# Tuning an antibody Fv against phage T7 gp13

A loop tyrosine, met by both prolines and backbone hydrogen bonds from the antibody's CDR-H3, is the landmark of this site on the probable scaffold protein gp13 of Escherichia phage T7. Nearby lie a phenylalanine on a strand, a lysine-rich helix and the target's N-terminal methionine.

Target sequence: MMTIRPTKSTDFEVFTPAHHDILEAKAAGIEPSFPDASECVTLSLYGFPLAIGGNCGDQCWFVTSDQVWRLSGKAKRKFRKLIMEYRDKMLEKYDTLWNYVWVGNTSHIRFLKTIGAVFHEEYTRDGQFQLFTITKGG

Starting Fv: VH: EVQLVQSGAEVKKPGESLKISCKGSGYTFNILIFGWVRQMPGKGLEWMGIINLDENSARYSPSFQGQVTISADKSITTAYLQWSSLKASDTAMYYCARPSSDSPAAYWGQGTLVTVSS VL: DIVMTQTPLSSPVTLGQPASISCRSSQSLLDSSGDSALSWLQQRPGQPPRLLIYDASERASGVPDRFSGSGAGTDFTLKISRVEAEDVGVYYCMQDLEDPYTFGGGTKVEIK

The two are predicted to dock like this:
Amino acid sequence: MMTIRPTKSTDFEVFTPAHHDILEAKAAGIEPSFPDASECVTLSLYGFPLAIGGNCGDQCWFVTSDQVWRLSGKAKRKFRKLIMEYRDKMLEKYDTLWNYVWVGNTSHIRFLKTIGAVFHEEYTRDGQFQLFTITKGG
Amino acid sequence: EVQLVQSGAEVKKPGESLKISCKGSGYTFNILIFGWVRQMPGKGLEWMGIINLDENSARYSPSFQGQVTISADKSITTAYLQWSSLKASDTAMYYCARPSSDSPAAYWGQGTLVTVSS
Amino acid sequence: DIVMTQTPLSSPVTLGQPASISCRSSQSLLDSSGDSALSWLQQRPGQPPRLLIYDASERASGVPDRFSGSGAGTDFTLKISRVEAEDVGVYYCMQDLEDPYTFGGGTKVEIK
């Protein structure tokens, strides 16, 4: 079964980020790292982490595994539905969710558009990161 | 094509140790999970536990916790089921199974018959 | 643990006639997507189990369309529209909503 649960520290040991998420960290000039497990949630399938994410207030973030693109069409729809449920829960607390995404992370950008993200091309960071927002009622 | 090949049948005496294996091949997606299932002679299927090949520990059904050890060697895509001291009641067919993205038991090994008798 | 109860224990069927197998769970198997975490397995004599149905109603690849699954929540049915000789064996339901995964007791289908 696919579900979202609190992150366990062992999730970090088995999780392999998608290639584009690794490239995004390099473009930002940082080493990829996760916050403490108590600050994260894990989307898992049969206990295996497919995505790890969380919020810093209204700033939302998530990192996916390359395993996600190998899911069946049905499983991909379940994955997106779980992310949208998490999104809706956060929108109960905040009027707008936001973050910057690396312009080269095309798969992440496409996914964000399917869950209601609006990209603001006039707002970039370091010329390579683009602001997106997610709001209630679209 | 996903295939699961298990080690051969075993005839053992009570008190002996045993480690049986399940090797996976033909991998179509990168979820590295194996399950173990027991079928006692003439009986139904029992889920024993599950392991992710990257983890150092397994999750066990309560009736099997402390009775067996489930382990893995990721480098050869192999899961193991191990007893430190066999009992006659361990006589059974043992299957390994692997998930697809849609089902936890999509692929099955051929089974390993374990016979424990004095 | 979720208890899975199958009926009947044995289903002798005339060749070419339908068979119907029931599975009931001790609690709802409904996931957050509205699918039920229930699979049906077939075990032919002397063979390992084979996946027939997942998510209560979805046929696995290569499974003939004479097999169909239905139901949601706690009550599920596997139907074989016209039983063939190769359908002889034991059929199991299985849940994967909660760890540990559990099976029904099995239903033996045989030709009378």
């Amino acid at each position: 079964m696919m579900t979202i649960r609190p992150t366990k520290s062992t999730d970090f040991e088995v999780f392999t980020p998608a290639h584009h998420d690794i490239l995004e960290a390099k473009a930002a000039g940082i080493e990829p790292s996760f916050p403490d497990a108590s600050e994260c949630v894990t989307l898992s399938l049969y206990g295996f982490p497919l995505a790890i994410g969380g919020n810093c207030g209204d700033q939302c973030w998530f990192v996916t595994s390359d395993q996600v693109w190998r899911l069946s069409g049905k499983a991909k729809r379940k994955f997106r539905k779980l992310i949208m449920e998490y999104r809706d829960k956060m929108l109960e607390k905040y009027d707008t969710l936001w973050n910057y995404v690396w312009v080269g992370n095309t798969s992440h950008i496409r996914f964000l558009k399917t869950i209601g993200a609006v990209f603001h091309e006039e707002y970039t960071r370091d010329g390579q990161f683009q602001l997106f927002t997610i709001t209630k009622g679209g | 094509e996903v295939q699961l090949v298990q080690s051969g049948a075993e005839v053992k005496k009570p008190g002996e140790s045993l480690k049986i294996s399940c090797k996976g091949s033909g991998y179509t997606f990168n979820i590295l999970i194996f399950g173990w299932v027991r079928q006692m002679p003439g009986k139904g299927l029992e889920w024993m536990g599950i392991i992710n090949l990257d983890e150092n520990s397994a999750r066990y059904s309560p009736s099997f916790q402390g009775q067996v050890t489930i382990s893995a060697d990721k480098s050869i895509t192999t899961a193991y089921l191990q007893w430190s001291s066999l009992k006659a009641s361990d006589t059974a067919m043992y299957y390994c199974a692997r998930p697809s993205s849609d089902s936890p038991a999509a692929y099955w090994g051929q089974g390993t018959l374990v016979t424990v008798s004095s | 643990d979720i208890v899975m109860t199958q009926t009947p224990l044995s289903s002798p069927v005339t060749l070419g006639q339908p068979a119907s197998i029931s599975c009931r769970s001790s609690q709802s198997l409904l996931d957050s997507s509205g699918d039920s975490a229930l699979s049906w397995l077939q075990q032919r004599p002397g063979q390992p189990p084979r996946l027939l149905i997942y998510d209560a109603s979805e046929r696995a690849s290569g499974v003939p369309d004479r097999f169909s699954g239905s139901g949601a929540g706690t009550d599920f049915t596997l139907k074989i529209s016209r039983v063939e000789a190769e359908d002889v064996g034991v059929y199991y339901c299985m849940q994967d909503l909660e760890d540990p995964y559990t099976f029904g007791g099995g239903t033996k289908v045989e030709i009378k």

Every verdict on binding comes from a predicted interface, so structures and outcomes alike are computed, not measured. Residues are numbered sequentially along each chain, which makes the landmark target Tyr46. Each mutant is built on the best design so far, called the current lead, and its mutations are carried forward only if it replaces that lead.

1. Against the starting Fv, heavy-chain Asp102Thr likely ties on binding. This CDR-H3 position trades a hydrogen bond to target Ser72 for packing against target Lys74, while light-chain Asp55 loses its salt bridge to that lysine. The gains and losses may cancel, and the starting Fv remains the lead.

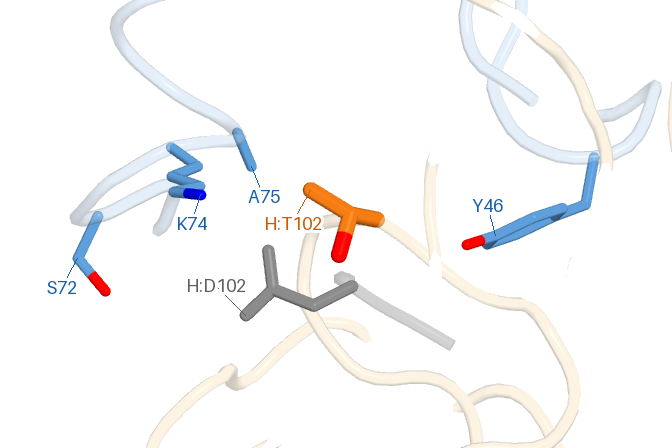
Heavy-chain Asp102Thr, with the old side chain in gray, the new one in orange, and target Tyr46, Ser72, Lys74 and Ala75 in blue. Only one of the repeated predictions is pictured each time, with dashes for its possible hydrogen bonds; the text counts only contacts that most of the models share.

2. The predicted outcome for heavy-chain Ser100Thr is a gain, and this mutant becomes the current lead. Either residue hydrogen-bonds to target Tyr46 through the CDR-H3 backbone, so the local contacts do not explain the improvement. Farther away, heavy-chain Glu55 picks up a hydrogen bond to target Gln67, which suggests an indirect effect.

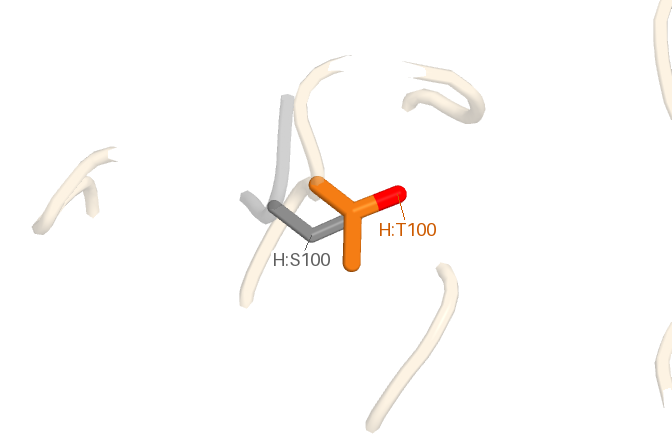
Heavy-chain Ser100Thr, with no target residue close enough to be drawn.

3. With heavy-chain Phe29Trp + Thr100Val and light-chain Ser32Met, the complex is expected to form about as readily as before. Trp29 only grazes target Arg70 and Leu71, as phenylalanine does, and Val100 keeps the backbone bond to target Tyr46. Met32 reaches target Ile4, but heavy-chain Ser101 loses contacts with target Leu71 and Ser72, perhaps offsetting the new packing.

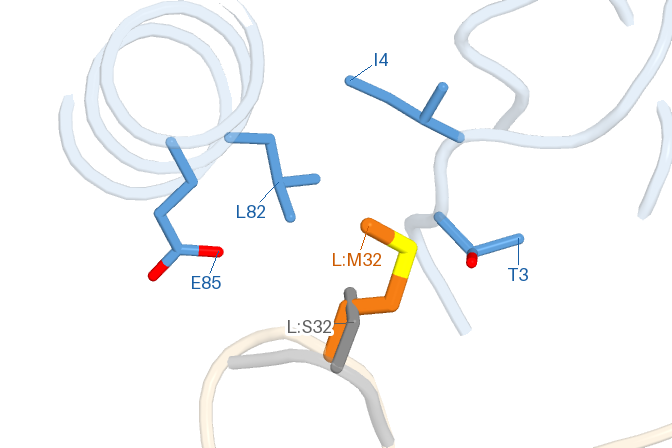
Light-chain Ser32Met beside target Thr3, Ile4, Leu82 and Glu85.

4. With heavy-chain Arg59Ser applied, predicted binding is greatly reduced. In the current lead, this CDR-H2 arginine hydrogen-bonds to the backbone of target Tyr46 and rests on target Gly47. Serine makes no lasting contact, the Fv shifts, and heavy-chain Ile33 and Ile50 come away from target Phe48. The long side chain appears to anchor the antibody across a gap that serine cannot span.

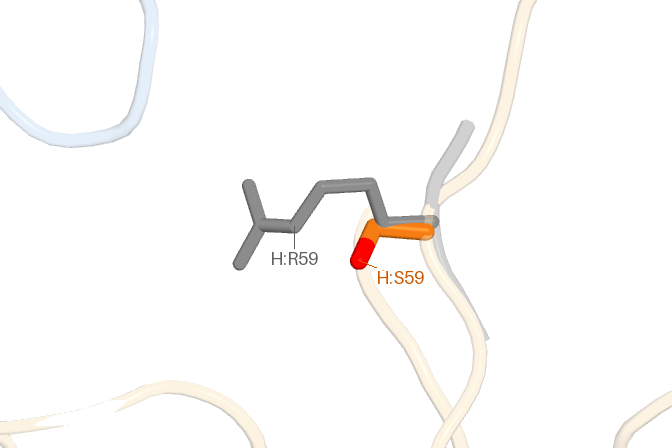
Heavy-chain Arg59Ser, with the old binder laid onto the new pose and no target residue near enough to draw.

5. The heavy-chain Glu55Gln + Pro104Val mutant probably binds less tightly than the current lead, as modelled. Gln55 exchanges a hydrogen bond to target Gln67 for one to the backbone of target Pro49. Val104 stays against target Tyr46 and adds a backbone bond, yet heavy-chain Ser101 lets go of target Leu71 and Ser72. Removing proline may loosen CDR-H3, though neither mutation is tested alone.

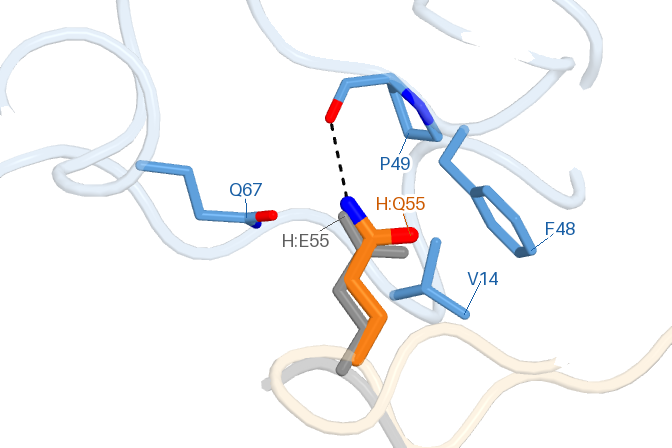
Heavy-chain Glu55Gln among target Val14, Phe48, Pro49 and Gln67.

6. Against the current lead, light-chain Ser32Asn + Ser33Asp is predicted to lose on binding. In CDR-L1, Asn32 gains a hydrogen bond to the backbone of target Ile4. Asp33 gives up serine's backbone bond to target Lys81 and forms a salt bridge with target Lys78, but also sits near target Glu85. That repulsion, along with packing lost by the heavy chain, may outweigh the new bonds.

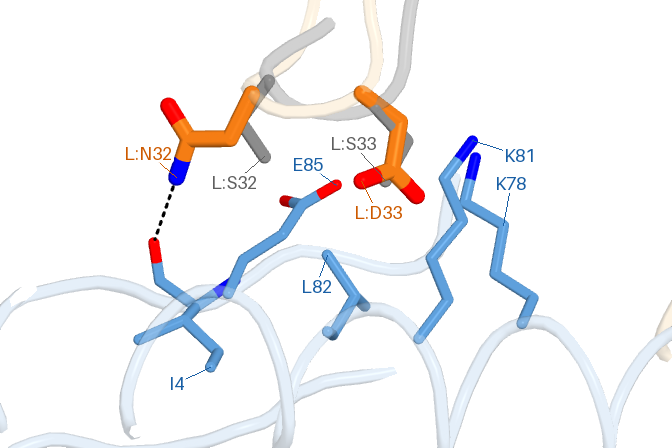
Light-chain Ser32Asn + Ser33Asp with target Ile4, Lys78, Lys81, Leu82 and Glu85.

7. The computed outcome for heavy-chain Asn52Phe + Asp102Thr is a large loss. In the current lead, Asn52 of CDR-H2 touches target Phe48 and hydrogen-bonds to target Gln67, while Asp102 engages target Ser72 and Lys74. The mutant cannot be placed reliably, so its contacts are unknown. Because Asp102Thr is neutral in the starting Fv, suspicion falls on Phe52, which is bulky and lacks asparagine's hydrogen-bonding group.

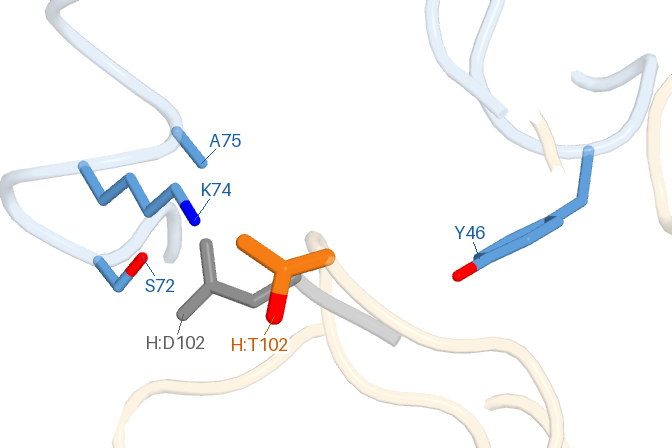
Heavy-chain Asp102Thr with target Tyr46, Ser72, Lys74 and Ala75.

8. If the Fv takes heavy-chain Phe29Arg and light-chain Ser33Arg, its complex is predicted to form about as readily. Arg29 finds target Trp69, and Arg33 lies along target Lys78, Lys81 and Leu82. This also puts positive charge beside the lysines, and light-chain Asp31 loses its salt bridge to target Lys78. Added packing plausibly balances poorer electrostatics.

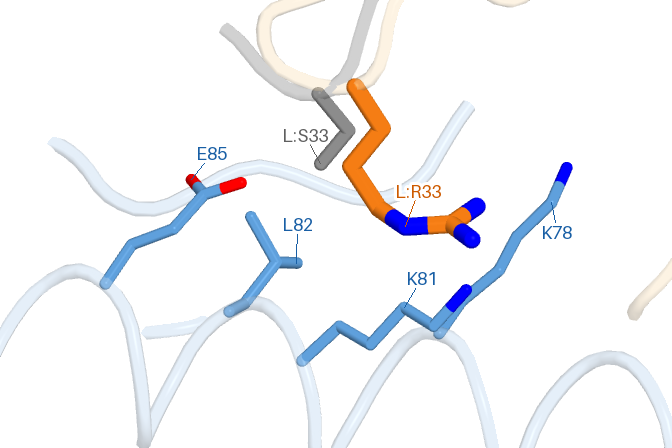
Light-chain Ser33Arg alongside target Lys78, Lys81, Leu82 and Glu85.

9. With heavy-chain Glu55Phe + Arg59Phe in place, modelled binding is reduced. Phe55 extends its position's packing to target Pro49 and Gln67, and Phe59 covers target Gly47 and Phe48. Neither ring can supply the former hydrogen bonds to target Gln67 and the Tyr46 backbone. Hydrophobic contact seems a poor substitute when both polar groups go at once.

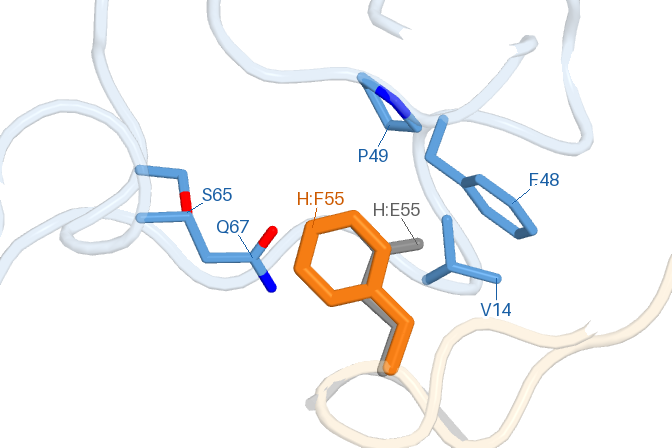
Heavy-chain Glu55Phe with target Val14, Phe48, Pro49, Ser65 and Gln67.

10. The mutant combining heavy-chain Glu55Tyr with light-chain Ala37His + Asp99Glu is predicted to bind slightly more tightly, and becomes the current lead. Tyr55 keeps glutamate's contacts, adds packing against target Phe15, Pro49 and Gln67, and hydrogen-bonds to target Ser65 and the Pro49 backbone. His37 touches target Met1, as alanine does, and Glu99 merely brushes target Tyr46. A ring tipped with a hydroxyl seems well suited to the partly polar patch around Tyr55, but the gain belongs to the mutations as a set.

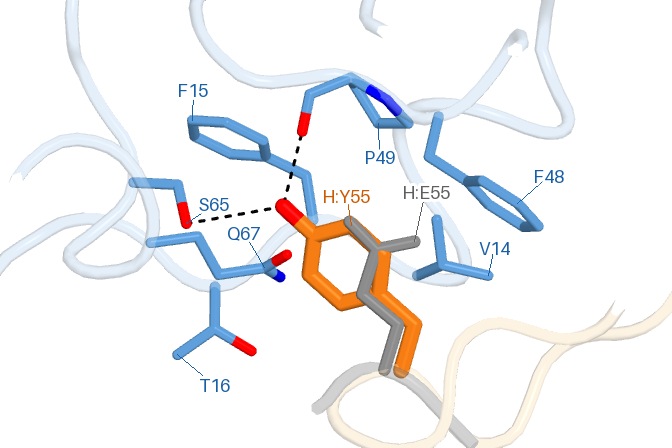
Heavy-chain Glu55Tyr among target Val14, Phe15, Phe48, Pro49, Ser65 and Gln67.

11. Compared with the current lead, light-chain Asp35Glu + His37Trp + Tyr101Leu is expected to lose on binding. Glu35 preserves the salt bridge to target Lys78, and Trp37 spreads from target Met1 onto Met2 and Thr3. Leu101 gives up tyrosine's faint contact with target Tyr46 and Gly47. Light-chain Asp31 also loses its bridge to target Lys78, and heavy-chain Arg59 its bond to target Gly47, which may cost more than the new packing returns.

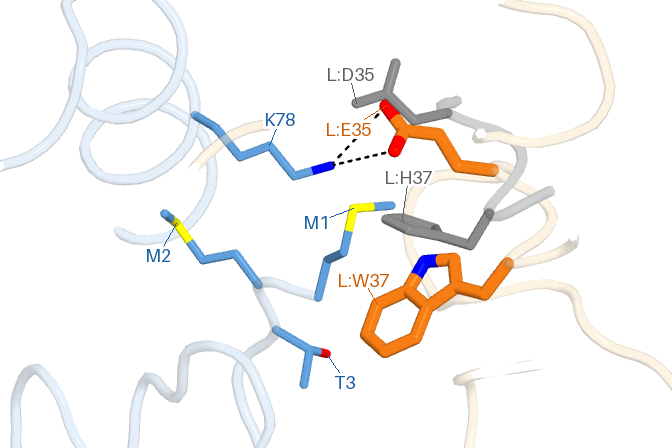
Light-chain Asp35Glu + His37Trp with target Met1, Met2, Thr3 and Lys78.

12. For light-chain Ser33Thr + Leu97Phe, the predicted outcome is a slight gain, and both mutations enter the current lead. Thr33 replaces a backbone bond to target Lys81 with a hydrogen bond to target Lys78, and widens its packing from Lys81 to include Lys78 and Leu82. In CDR-L3, Phe97 takes over leucine's contact with target Met1. Threonine may help by fitting the helix without adding charge, though its share is not isolated.

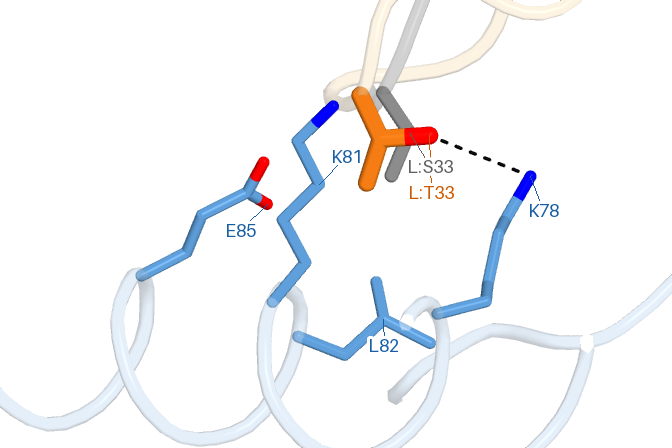
Light-chain Ser33Thr beside target Lys78, Lys81, Leu82 and Glu85.

13. After light-chain His37Asn, the modelled complex forms about as readily as that of the current lead. Asparagine meets target Met1 just as histidine does, so this CDR-L1 position apparently needs no ring. Elsewhere, light-chain Thr33 loses its hydrogen bond to target Lys78, while CDR-H1 gains contact with target Arg70.

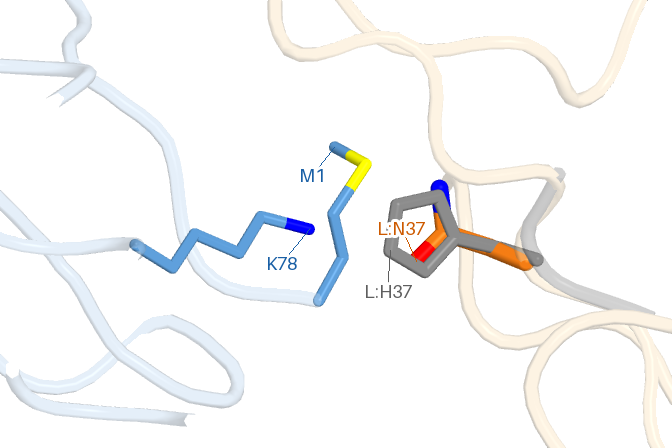
Light-chain His37Asn with target Met1 and Lys78.

14. With heavy-chain Arg59Trp and light-chain His37Ile applied, predicted binding is slightly reduced. Ile37 still touches target Met1. Trp59 keeps the hydrogen bond to the backbone of target Tyr46 and the packing against target Phe48, but loses arginine's hold on target Gly47. Retaining a long hydrogen-bond donor may explain why this loss is milder than in the mutants carrying serine or phenylalanine here.

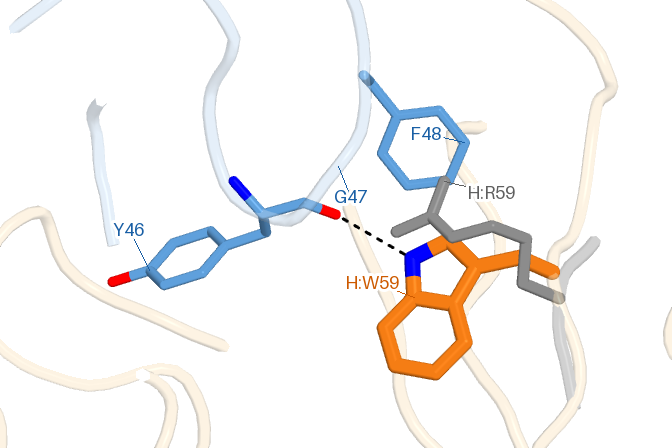
Heavy-chain Arg59Trp beside target Tyr46, Gly47 and Phe48.

15. The heavy-chain Asp54Thr mutant is computed to bind about as tightly as the current lead. Threonine preserves this CDR-H2 position's packing against target Gln67 but forfeits the salt bridge to target Arg70, which gains a bond to the backbone of heavy-chain Thr28. Either the bridge contributes little or the new bond may compensate.

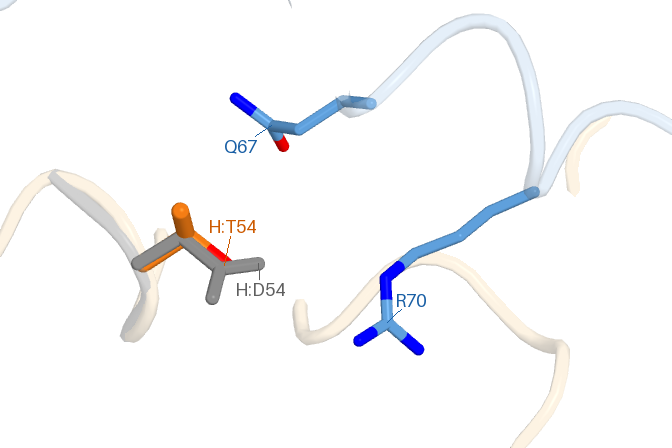
Heavy-chain Asp54Thr with target Gln67 and Arg70.

16. Against the current lead, heavy-chain Thr100Glu likely ties in predicted binding. Glutamate makes the same backbone hydrogen bond to target Tyr46 as threonine. A contact made through the main chain can survive a change in size and charge, which is presumably what happens here.

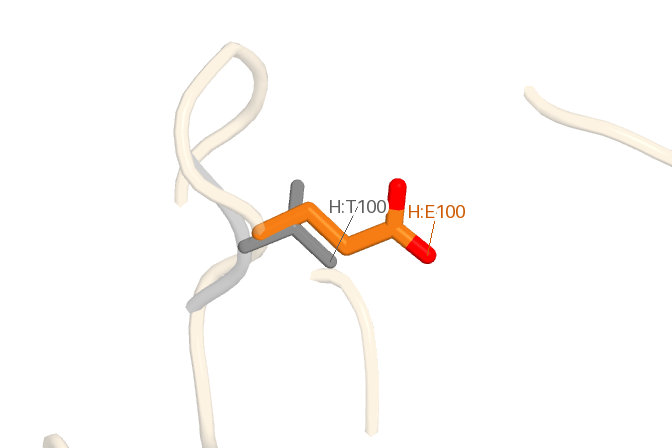
Heavy-chain Thr100Glu, with no target residue within drawing range.

17. The modelled outcome for heavy-chain Ser57Ile + Thr100Met is a wash. Met100 retains the backbone bond to target Tyr46. In CDR-H2, Ile57 settles against target Val14 and Phe48, which serine hardly reaches, but heavy-chain Tyr55 loses touch with target Phe15. Packing on this patch seems to be redistributed with little net benefit.

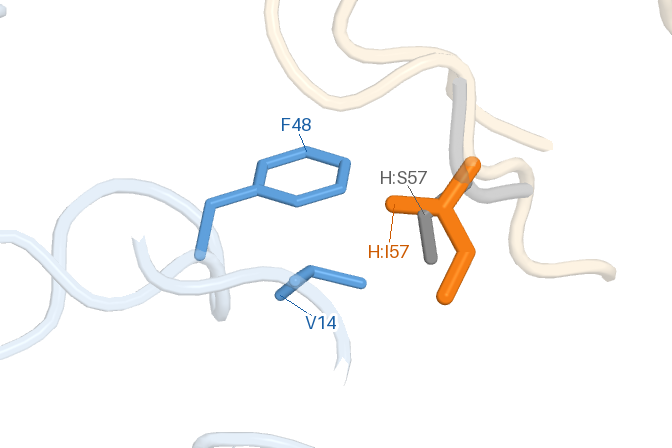
Heavy-chain Ser57Ile next to target Val14 and Phe48.

18. If the Fv takes heavy-chain Asn30Thr, the complex is expected to form about as readily. Asparagine only skims target Arg70, whereas threonine bonds to it through the CDR-H1 backbone, and heavy-chain Ile31 gains packing against target Leu45 and Tyr46. The contacts do not reveal why these additions bring no advantage.

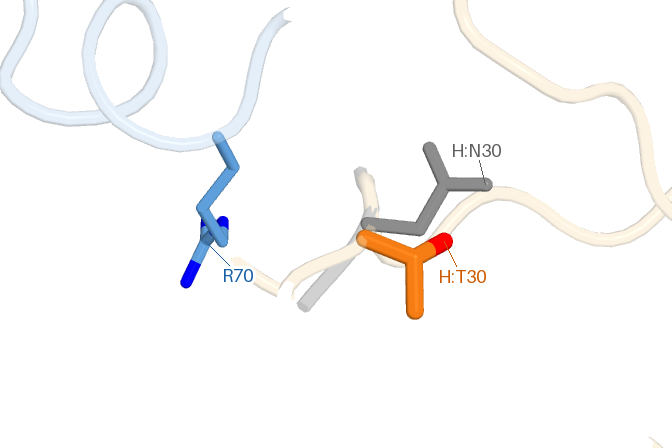
Heavy-chain Asn30Thr near target Arg70.

19. With heavy-chain Tyr55Leu applied, predicted binding is maintained. Leucine keeps the packing against target Val14 and Phe48 but drops tyrosine's hydrogen bonds and its reach to target Phe15, Pro49 and Gln67. This tempers the reading of mutant 10: the shared hydrophobic contact may be enough, and tyrosine's richer network is apparently dispensable.

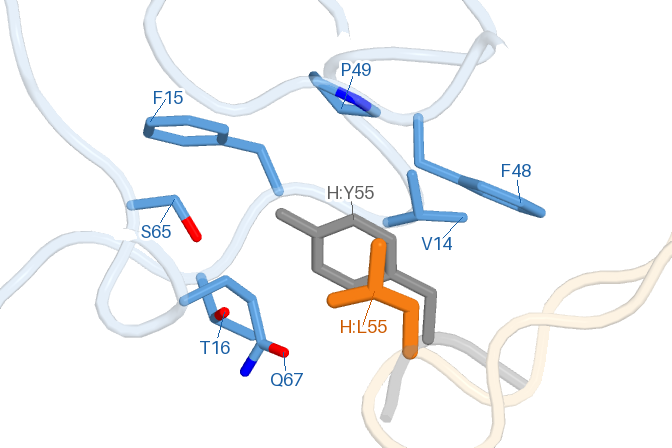
Heavy-chain Tyr55Leu among target Val14, Phe15, Phe48, Pro49, Ser65 and Gln67.

The best design overall is mutant 12, which carries heavy-chain Glu55Tyr + Ser100Thr and light-chain Ser33Thr + Ala37His + Leu97Phe + Asp99Glu. It is predicted to bind far better than the starting Fv, and its interface is modelled with confidence.

Final Fv: VH: EVQLVQSGAEVKKPGESLKISCKGSGYTFNILIFGWVRQMPGKGLEWMGIINLDYNSARYSPSFQGQVTISADKSITTAYLQWSSLKASDTAMYYCARPTSDSPAAYWGQGTLVTVSS VL: DIVMTQTPLSSPVTLGQPASISCRSSQSLLDSTGDSHLSWLQQRPGQPPRLLIYDASERASGVPDRFSGSGAGTDFTLKISRVEAEDVGVYYCMQDFEEPYTFGGGTKVEIK

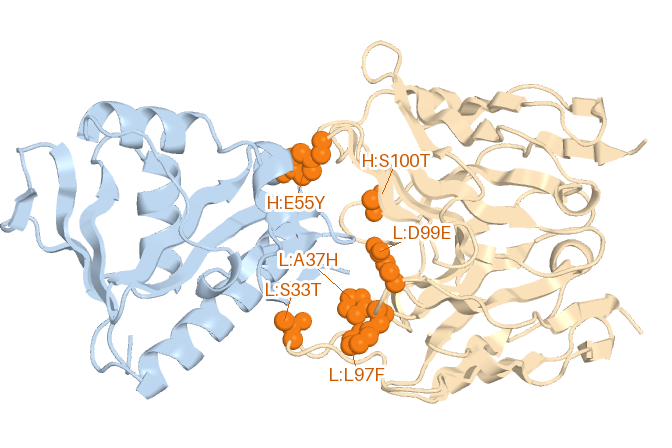
The whole final complex, with the target in pale blue, the binder in pale orange and the side chains that differ from the start as orange spheres.

The predictions favor a binder that holds the target's Tyr46 to Phe48 segment. Heavy-chain Pro99 and Pro104 lie against the tyrosine, and the backbone at heavy-chain positions 100 and 103 hydrogen-bonds to it. Threonine outranks serine at 100, although mutants with valine, glutamate or methionine there keep pace. Heavy-chain position 59 does best with a long hydrogen-bond donor, arginine above the others tried. Heavy-chain Ile33, Ile50 and Asn52 surround target Phe48, and either tyrosine or leucine at heavy-chain 55 covers it together with target Val14.

On the light chain, the favored design sets Asp31, Asp35 and Asp55 opposite the target's helical lysines, places a small, uncharged threonine at 33, and packs His37 and Phe97 against target Met1, with asparagine also accepted at 37.

The predictions argue most clearly against shortening heavy-chain Arg59 to serine. Combined mutants also caution against a bulky ring at heavy-chain 52, replacing heavy-chain Pro104, and putting an acid near target Glu85. Extra contacts from CDR-H1 bring no evident benefit, so the modelled priority is to preserve the hydrogen bonds and packing around target Tyr46 and Phe48.